# Reading a minibinder's interface with an XRE family regulator

A leucine near the start of a helix is the landmark of this site, and several of the binder's side chains gather around it. It belongs to the target, an XRE family transcriptional regulator from Actinomycetes. Nothing here has been measured: every structure and every effect on binding is a model's prediction.

Target sequence: MSDTETLARLARNIRAQRTRRQWTLDALAARAGLSKGVVVAVEQGRGNPNLATLIRISDALGVSLTALLEGGEEPAVRVTDRTSLLWEGPSGGTGRLLDGTDSPTPVELWHWRLEPGERHDSEPHAAGTRELLHVYTGELTLTVGGQEVVVPSGASARMTADEPHAYANAGRVAAEFVGVVVPPSS

Starting minibinder, 69 residues: MFVRIFRRRGKVPKDKVKRLEYSDINGFKIFIDPDNNIIYLKKDDYIYVFQSDNAFELLKDFYEFLKEE

Backbone model:
Amino acid sequence: MSDTETLARLARNIRAQRTRRQWTLDALAARAGLSKGVVVAVEQGRGNPNLATLIRISDALGVSLTALLEGGEEPAVRVTDRTSLLWEGPSGGTGRLLDGTDSPTPVELWHWRLEPGERHDSEPHAAGTRELLHVYTGELTLTVGGQEVVVPSGASARMTADEPHAYANAGRVAAEFVGVVVPPSS
Amino acid sequence: MFVRIFRRRGKVPKDKVKRLEYSDINGFKIFIDPDNNIIYLKKDDYIYVFQSDNAFELLKDFYEFLKEE
């Protein structure tokens, strides 16, 4: 497949998404925070927009960048059975990103398993980010900004995540929990 | 045209990543640094880095890579 065909495909797919919504070029530009001239150039496969410009267009259209490259309609339901193992503990614990929304500030769904004695330290997320957690098995010790709280099996927690924070298992059995990383409200 | 594609062991620099997209093409996790025109793909222990000052050429090479894997 030629690079000219691939770039033209992106431009056509952007136009298709815009016209399906019955938006004018001005409407798309306004929603993306771009000038009309920039949007016109992109839809024609011209100019030299940076990746941030293309991301603004994809966000305005409510579709992921990869969906724009592929084309076609976004399904109402997308099933994902592929996960990303992004953390492994020294005793075999795991942190897996299960899924997330396509946005500059995605909502992320995670599955965690911490073996006894394991700890995962996390850098602060963007200002205003929060996490929701639910513990299925064992108990989870949360550390947030110097506070330490134990969340037992069957319980949930909501925490600020724009401070240094950690998940730890000080118990005798594996701690298994899910987490949702929630971006700041508008 | 200037696109750099290389494979390395290690972690995505999360302090620079502004966007996460989950692709169902071959199970790659996609991390995007839009301000610097960089896309990171993570699979297994490796990351693949796509970087170019031309976003259209970057996306063409990125998409072709995903289709070939």

The landmark is target L51. Mutations are always in the binder, and each mutant is compared with the working design, the best one so far.

## The binder's strands and loops

Problem: Binder Y22, in the second strand, only grazes target D99 and D102. Is Y to S at position 22 predicted to improve on the starting design?

Solution: No, it is a predicted step backward. The mutant cannot be placed on the target with confidence, which such faint contacts do not explain.

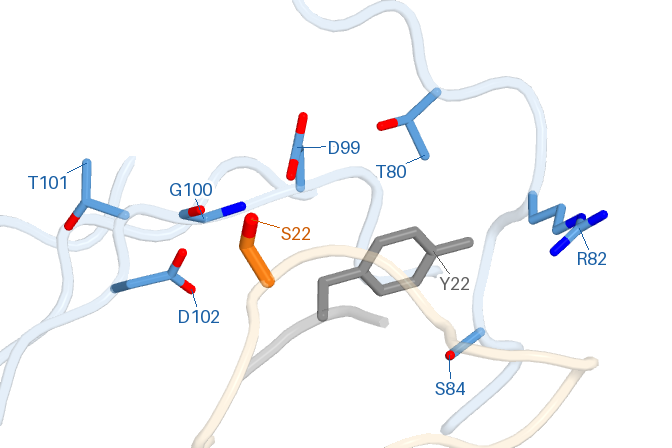
Y to S at position 22 near target D99, G100 and D102, overlaid on the earlier pose, with the old side chain gray, the new one orange and target residues blue. The close-ups each come from a single predicted structure, whose polar contacts are dashed; the description keeps to bonds found in a majority of the models.

Problem: Binder D33, in the third strand, brushes target L51. Comment on whether D to W at position 33 favours or disfavours binding.

Solution: It is predicted to disfavour binding, and no reliable pose emerges. The bulky ring may disturb the binder's own shape, but the contacts offer no explanation.

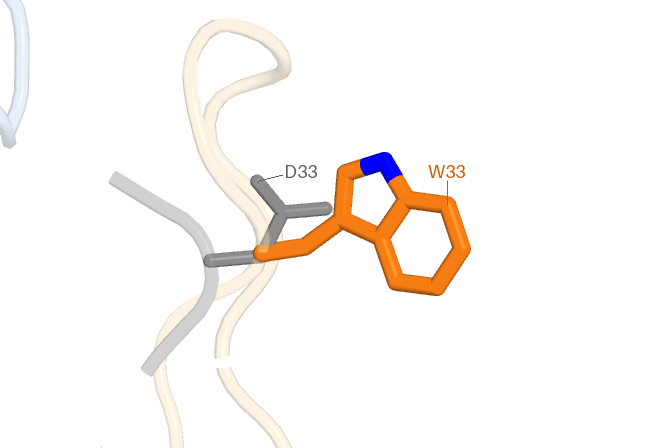
D to W at position 33, overlaid on the earlier pose, with no target residue near enough to draw.

Problem: Binder I38, in the fourth strand, hardly meets target L51. Would one anticipate weaker predicted binding from I to K at position 38?

Solution: No, comparable binding is predicted, and the working design stays. Lysine is just as peripheral, so this side chain probably contributes little to the interface.

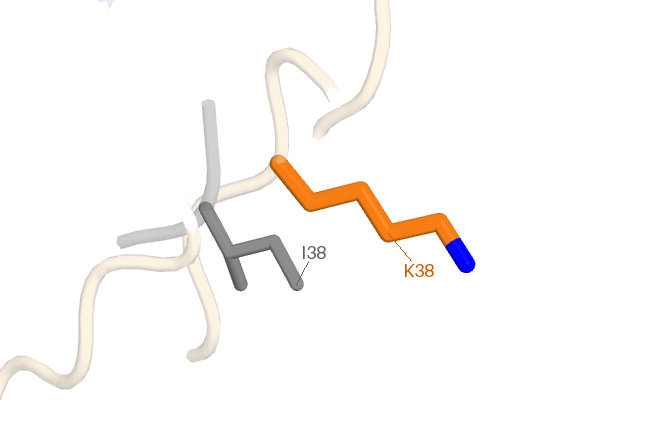
I to K at position 38, with no target residue near enough to draw.

Problem: Binder E21 rests against target S64 and L65, hydrogen bonding to the backbone of L65 and T66 and to the T66 side chain. Binder P34, in a loop, lies on target L51 and A52, with a backbone hydrogen bond to the latter. Do E to M at position 21 and P to I at position 34 leave binding intact?

Solution: No, the pair is predicted to impair it, and the pose becomes uncertain. Methionine cannot reproduce a carboxylate's hydrogen bonds, and isoleucine lacks proline's rigidity. Either could be responsible.

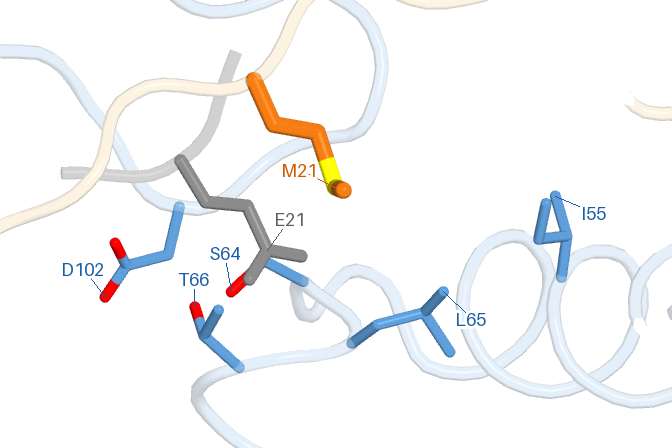
E to M at position 21, with target S64, L65 and T66.

## The helix and the second strand

Problem: In the binder's helix, F56 sits against target L7, L10, P49 and L54, while E57 has no lasting contact. Are F to I at position 56 and E to S at position 57 together predicted to be an improvement?

Solution: Yes, a predicted improvement, and this mutant becomes the working design. I56 meets target D3, T6 and L7, and S57 hydrogen bonds to D3. Binder R19 gains hydrogen bonds to the backbone of target I55 and V63, although binder E21 and P34 each give one up. Serine plausibly suits the acidic D3 better than glutamate does, but the credit belongs to the pair.

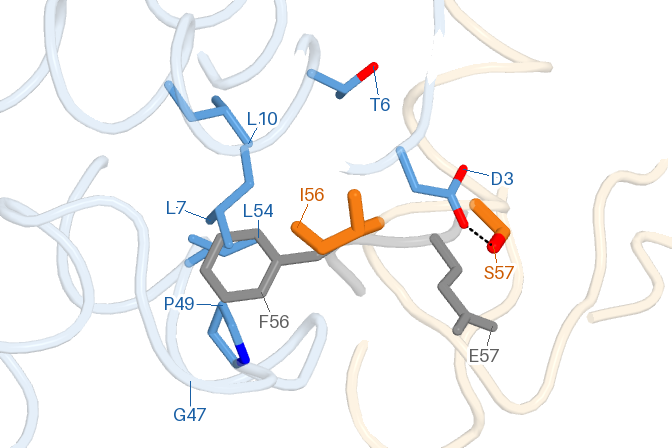
F to I at position 56 and E to S at position 57, with target D3, T6, L7, L10 and P49.

Problem: Binder R19 lies along target I55 and P104, forms a salt bridge with D59, and hydrogen bonds to S58 and nearby backbone. Binder Y22 now covers target L97, D99, G100 and P106, hydrogen bonding to D99. Do R to Q at position 19 and Y to Q at position 22 favour or disfavour binding?

Solution: They disfavour it in the prediction. Neither glutamine keeps a steady contact, and the binder shifts. Binder K18 picks up target D59, but this apparently cannot make up for the loss of both the arginine and the ring.

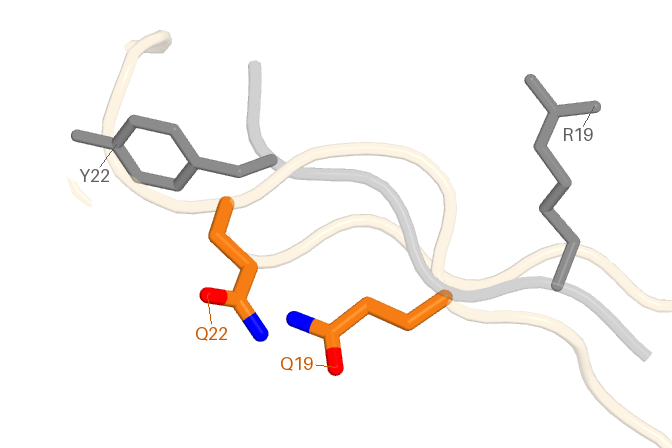
R to Q at position 19 and Y to Q at position 22, with no target residue near enough to draw.

Problem: Binder N54, just before the helix, skims target D3 and N48, and binder L66, within the helix, skims target T66. Is weaker binding expected from N to Y at position 54 with L to H at position 66?

Solution: Yes, much weaker binding is predicted, with no dependable pose. The light contacts do not account for so large an effect.

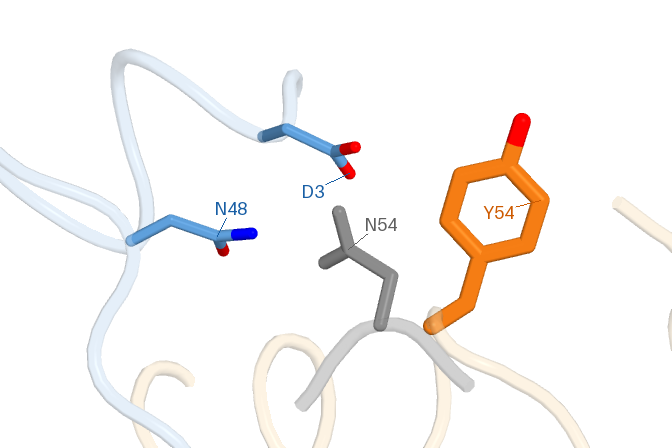
N to Y at position 54, overlaid on the earlier pose, with target D3 and N48.

## The sheet, its connecting loop and the helix face

Problem: Binder D24, in the loop after the second strand, forms a salt bridge with target R78 but lies near the like charge of target D102. Does D to E at position 24 leave binding intact?

Solution: Yes, predicted binding is essentially untouched, and the mutation is not kept. Glutamate preserves the R78 bridge and no longer sits close to D102, yet that relief brings no evident gain.

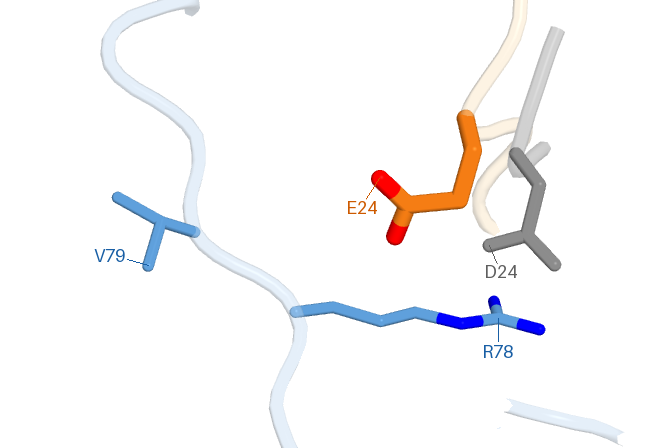
D to E at position 24, with target R78 and V79.

Problem: Binder Y22 spans the target's L97 and P106 patch, and binder I30, in the third strand, grazes target T66. Would Y to E at position 22 with I to T at position 30 be a predicted improvement?

Solution: No, the model makes it a step backward. Neither new residue holds a contact, and binder F62 leaves target T66. Glutamate seems ill suited to a partly nonpolar patch beside the acidic D99, though the threonine may share the blame.

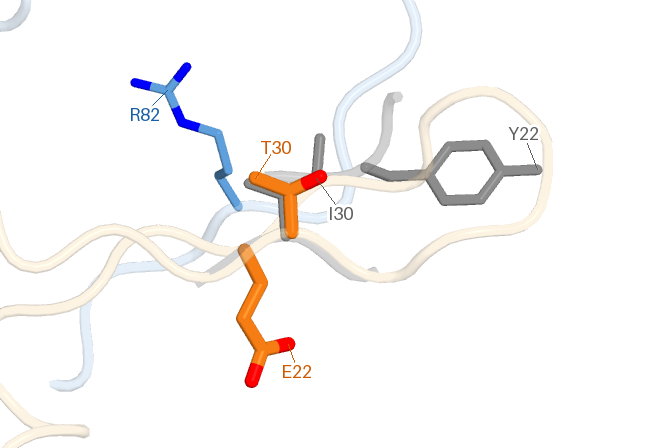
Y to E at position 22 and I to T at position 30, with target R82.

Problem: Binder I56 touches target D3, T6 and L7, while binder L59 nestles among target L51, L65 and L69. Comment on the effect of I to L at position 56 with L to F at position 59.

Solution: The pair is expected to disfavour binding. L56 trades target T6 for P49, and F59 trades target L51 for L10. Binder N37 also loses its hydrogen bond to the L51 backbone. Both positions remain hydrophobic, which suggests that shape matters here too.

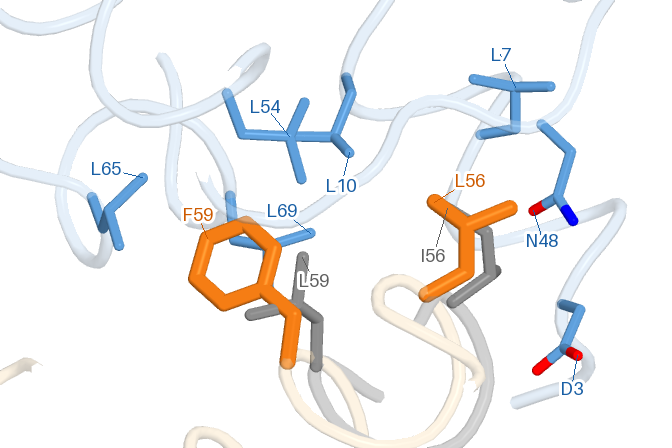
I to L at position 56 and L to F at position 59, with target D3, L7, L10, L65 and L69.

Problem: Binder Y22 hydrogen bonds to target D99 and lies on L97 and P106, while binder I56 leans on the target's first helix. Would one anticipate weaker predicted binding from Y to S at position 22 with I to F at position 56?

Solution: Yes, far weaker binding is predicted. S22 merely brushes target S84, and F56 returns to target L7, L10 and P49. The binder moves, and its R19 loses hold of target I55 and S58. Changing both flanks may unseat it, but the two effects cannot be separated.

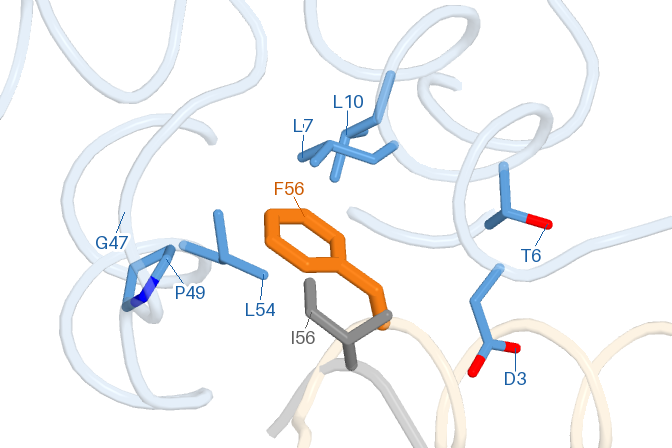
I to F at position 56, with target D3, T6, L7, L10 and P49.

Problem: Binder D24 still pairs with target R78, close to target D102. Does D to K at position 24 leave binding intact?

Solution: Yes, and it improves predicted binding, giving a new working design. K24 forms a salt bridge with target E74, lies against E70 and hydrogen bonds to the G71 backbone. Binder S23 and the backbone of K24 and I25 all hydrogen bond to target E70, while a few contacts elsewhere lapse. Since aspartate and glutamate perform alike, the positive charge probably helps by drawing the loop toward this acidic stretch.

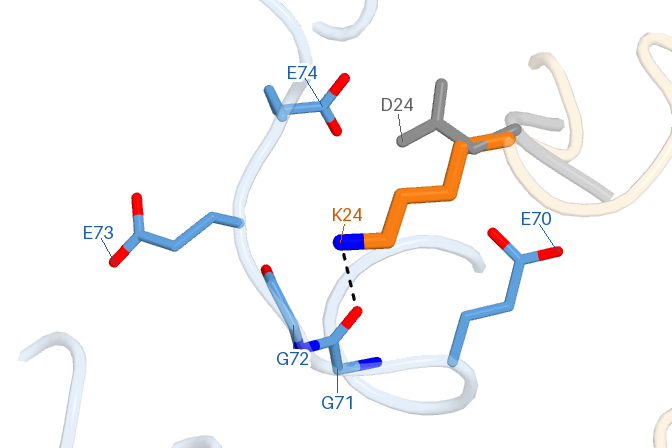
D to K at position 24, with target E70, G71 and E74.

## The flanks of the interface

Problem: Binder Y22 now rests on target D99, G100 and P106 and hydrogen bonds to the G100 backbone. In this setting, is Y to S at position 22 predicted to be an improvement?

Solution: No, it is a predicted step backward. Serine scarcely reaches target P106, and binder S23 and K24 lose their hydrogen bonds to target E70 and G71. Serine is probably too small and polar to support the strand on this patch.

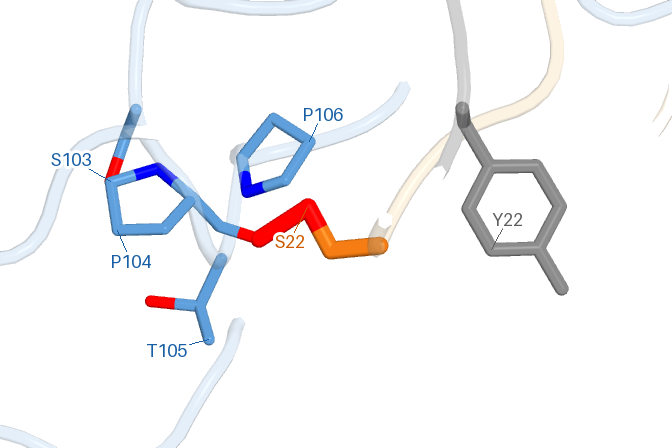
Y to S at position 22, with target P104 and P106.

Problem: Binder L20 glances off target P104, P106 and E108. Binder K60 lies against target M1, S2 and T6 and forms a salt bridge with D3. Do L to K at position 20 and K to R at position 60 favour or disfavour binding?

Solution: Together they are predicted to favour it, and both enter the working design. K20 remains marginal, R60 keeps the lysine's partners, and the backbone of binder E69 gains a hydrogen bond to target R82. So little changes that the reason for the gain is unclear.

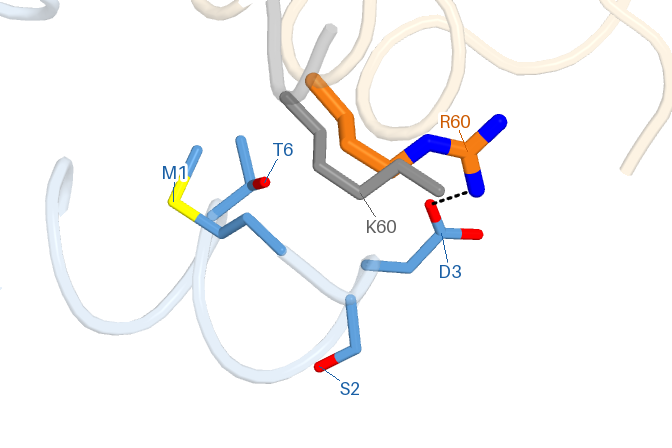
K to R at position 60, with target M1, S2, D3 and T6.

Problem: Binder R19 touches target I55 and P104, hydrogen bonds to S58 and pairs with D59. Is weaker binding expected from R to Y at position 19?

Solution: Yes, weaker binding is predicted. Tyrosine keeps the packing but loses the hydrogen bond and salt bridge, and the binder's hold on target E70 loosens. Arginine's charged tip therefore seems to matter, in keeping with the glutamine mutant.

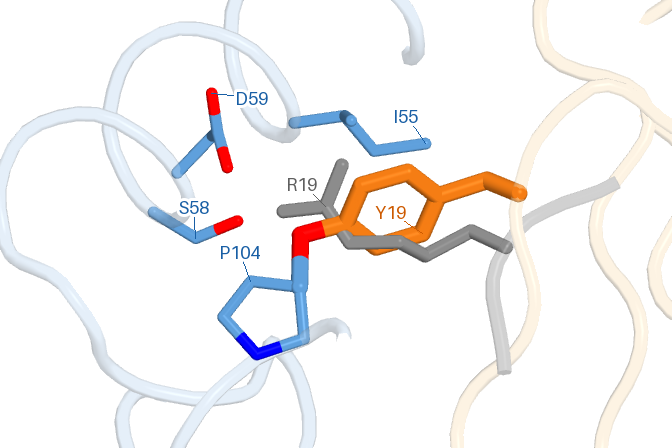
R to Y at position 19, with target I55, S58, D59 and P104.

Problem: Binder Y22 currently sits on target L97, P106 and E108, hydrogen bonding to E108. Does Y to V at position 22 leave binding intact?

Solution: Yes, it is essentially untouched in the model, and the working design retains tyrosine. Valine forgoes the hydrogen bond but covers the same target residues, plus D99 and G100. Set beside the serine results, this suggests that nonpolar packing counts for more than the hydroxyl.

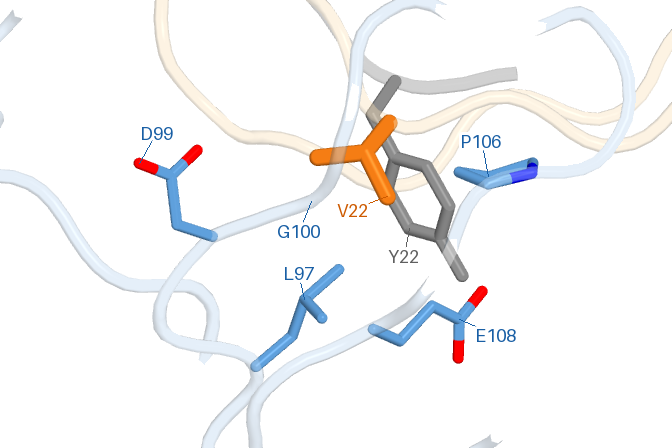
Y to V at position 22, with target L97, D99, G100, P106 and E108.

Problem: Binder N54 now hydrogen bonds to target N48, and binder L59 touches target L51 and L69. Are N to D at position 54 and L to Y at position 59 predicted to improve on the working design?

Solution: No, they are predicted to be a large step backward. D54 loses the hydrogen bond and brings a negative charge near target D3. Y59 reaches further, adding target L10 and L54. Charge repulsion and a bulky, polar-tipped ring among leucines are both plausible causes.

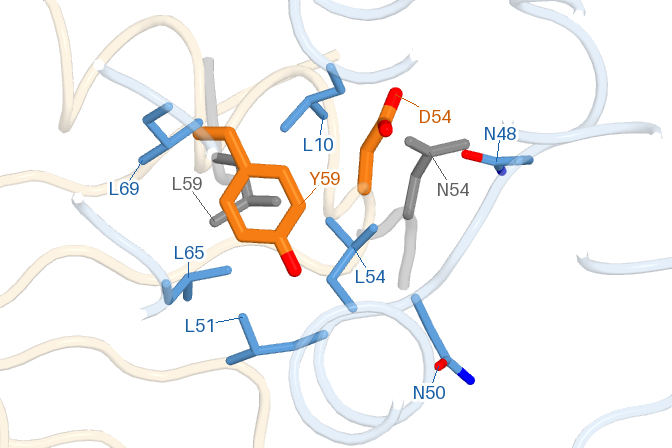
L to Y at position 59 and N to D at position 54, with target L10, N48, L51, L54 and L69.

Problem: Binder R19 engages target S58 and D59, and binder Y22 engages target L97, P106 and E108. Comment on combining R to Y at position 19 with Y to V at position 22.

Solution: The combination is predicted to disfavour binding. Y19 again packs without polar partners, while V22 covers target L97, D99, G100 and P106. A new backbone hydrogen bond from binder K20 to target P104 does not rescue it. The single mutants point to the missing arginine as the likely cause.

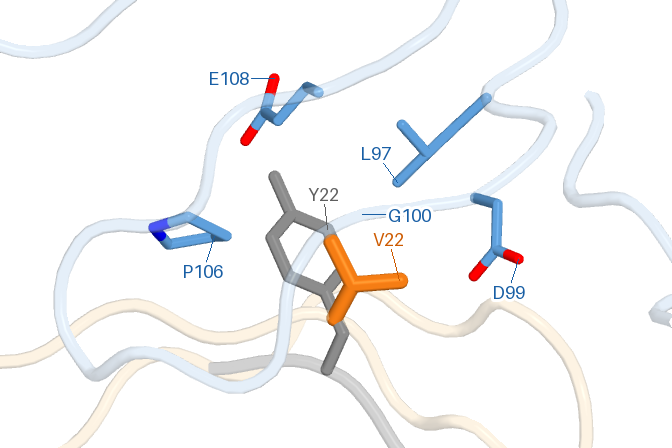
Y to V at position 22, with target L97, D99, G100 and P106.

## What the target asks of a binder

The best design carries K20, K24, I56, S57 and R60. It is predicted to bind far better than the starting design, with a confidently modelled interface.

Final sequence: MFVRIFRRRGKVPKDKVKRKEYSKINGFKIFIDPDNNIIYLKKDDYIYVFQSDNAISLLRDFYEFLKEE

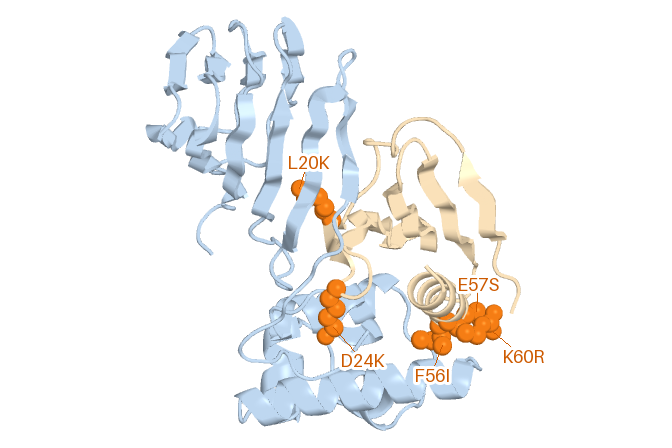
The final complex, with the target pale blue, the binder pale orange and the side chains that differ from the start as orange spheres.

The predictions favour a hydrophobic centre, with binder P34, A55, L58 and L59 around target L51, and binder L59, F62 and Y63 on target L69. Aliphatic side chains look preferable at binder positions 56 and 59, with isoleucine and leucine respectively, although both positions are only ever changed alongside another mutation. Near target D3, the favoured set is neutral N54, a hydrogen-bonding S57 and a positive R60.

Along the binder's second strand, the predictions favour arginine at position 19 for target S58 and D59, and tyrosine or valine at position 22 for target L97 and P106. Binder E21 supplies hydrogen bonds to target L65 and T66, though its contribution is not isolated. In the following loop, lysine at position 24 is preferred to either acid and lies against target E70.

The changes to avoid, on these predictions, are removing the charge at position 19, putting serine at 22 and putting tryptophan at 33. Glutamine or glutamate at 22, aromatic rings at 59, and aspartate or tyrosine at 54 are also suspect, on the weaker evidence of paired mutations.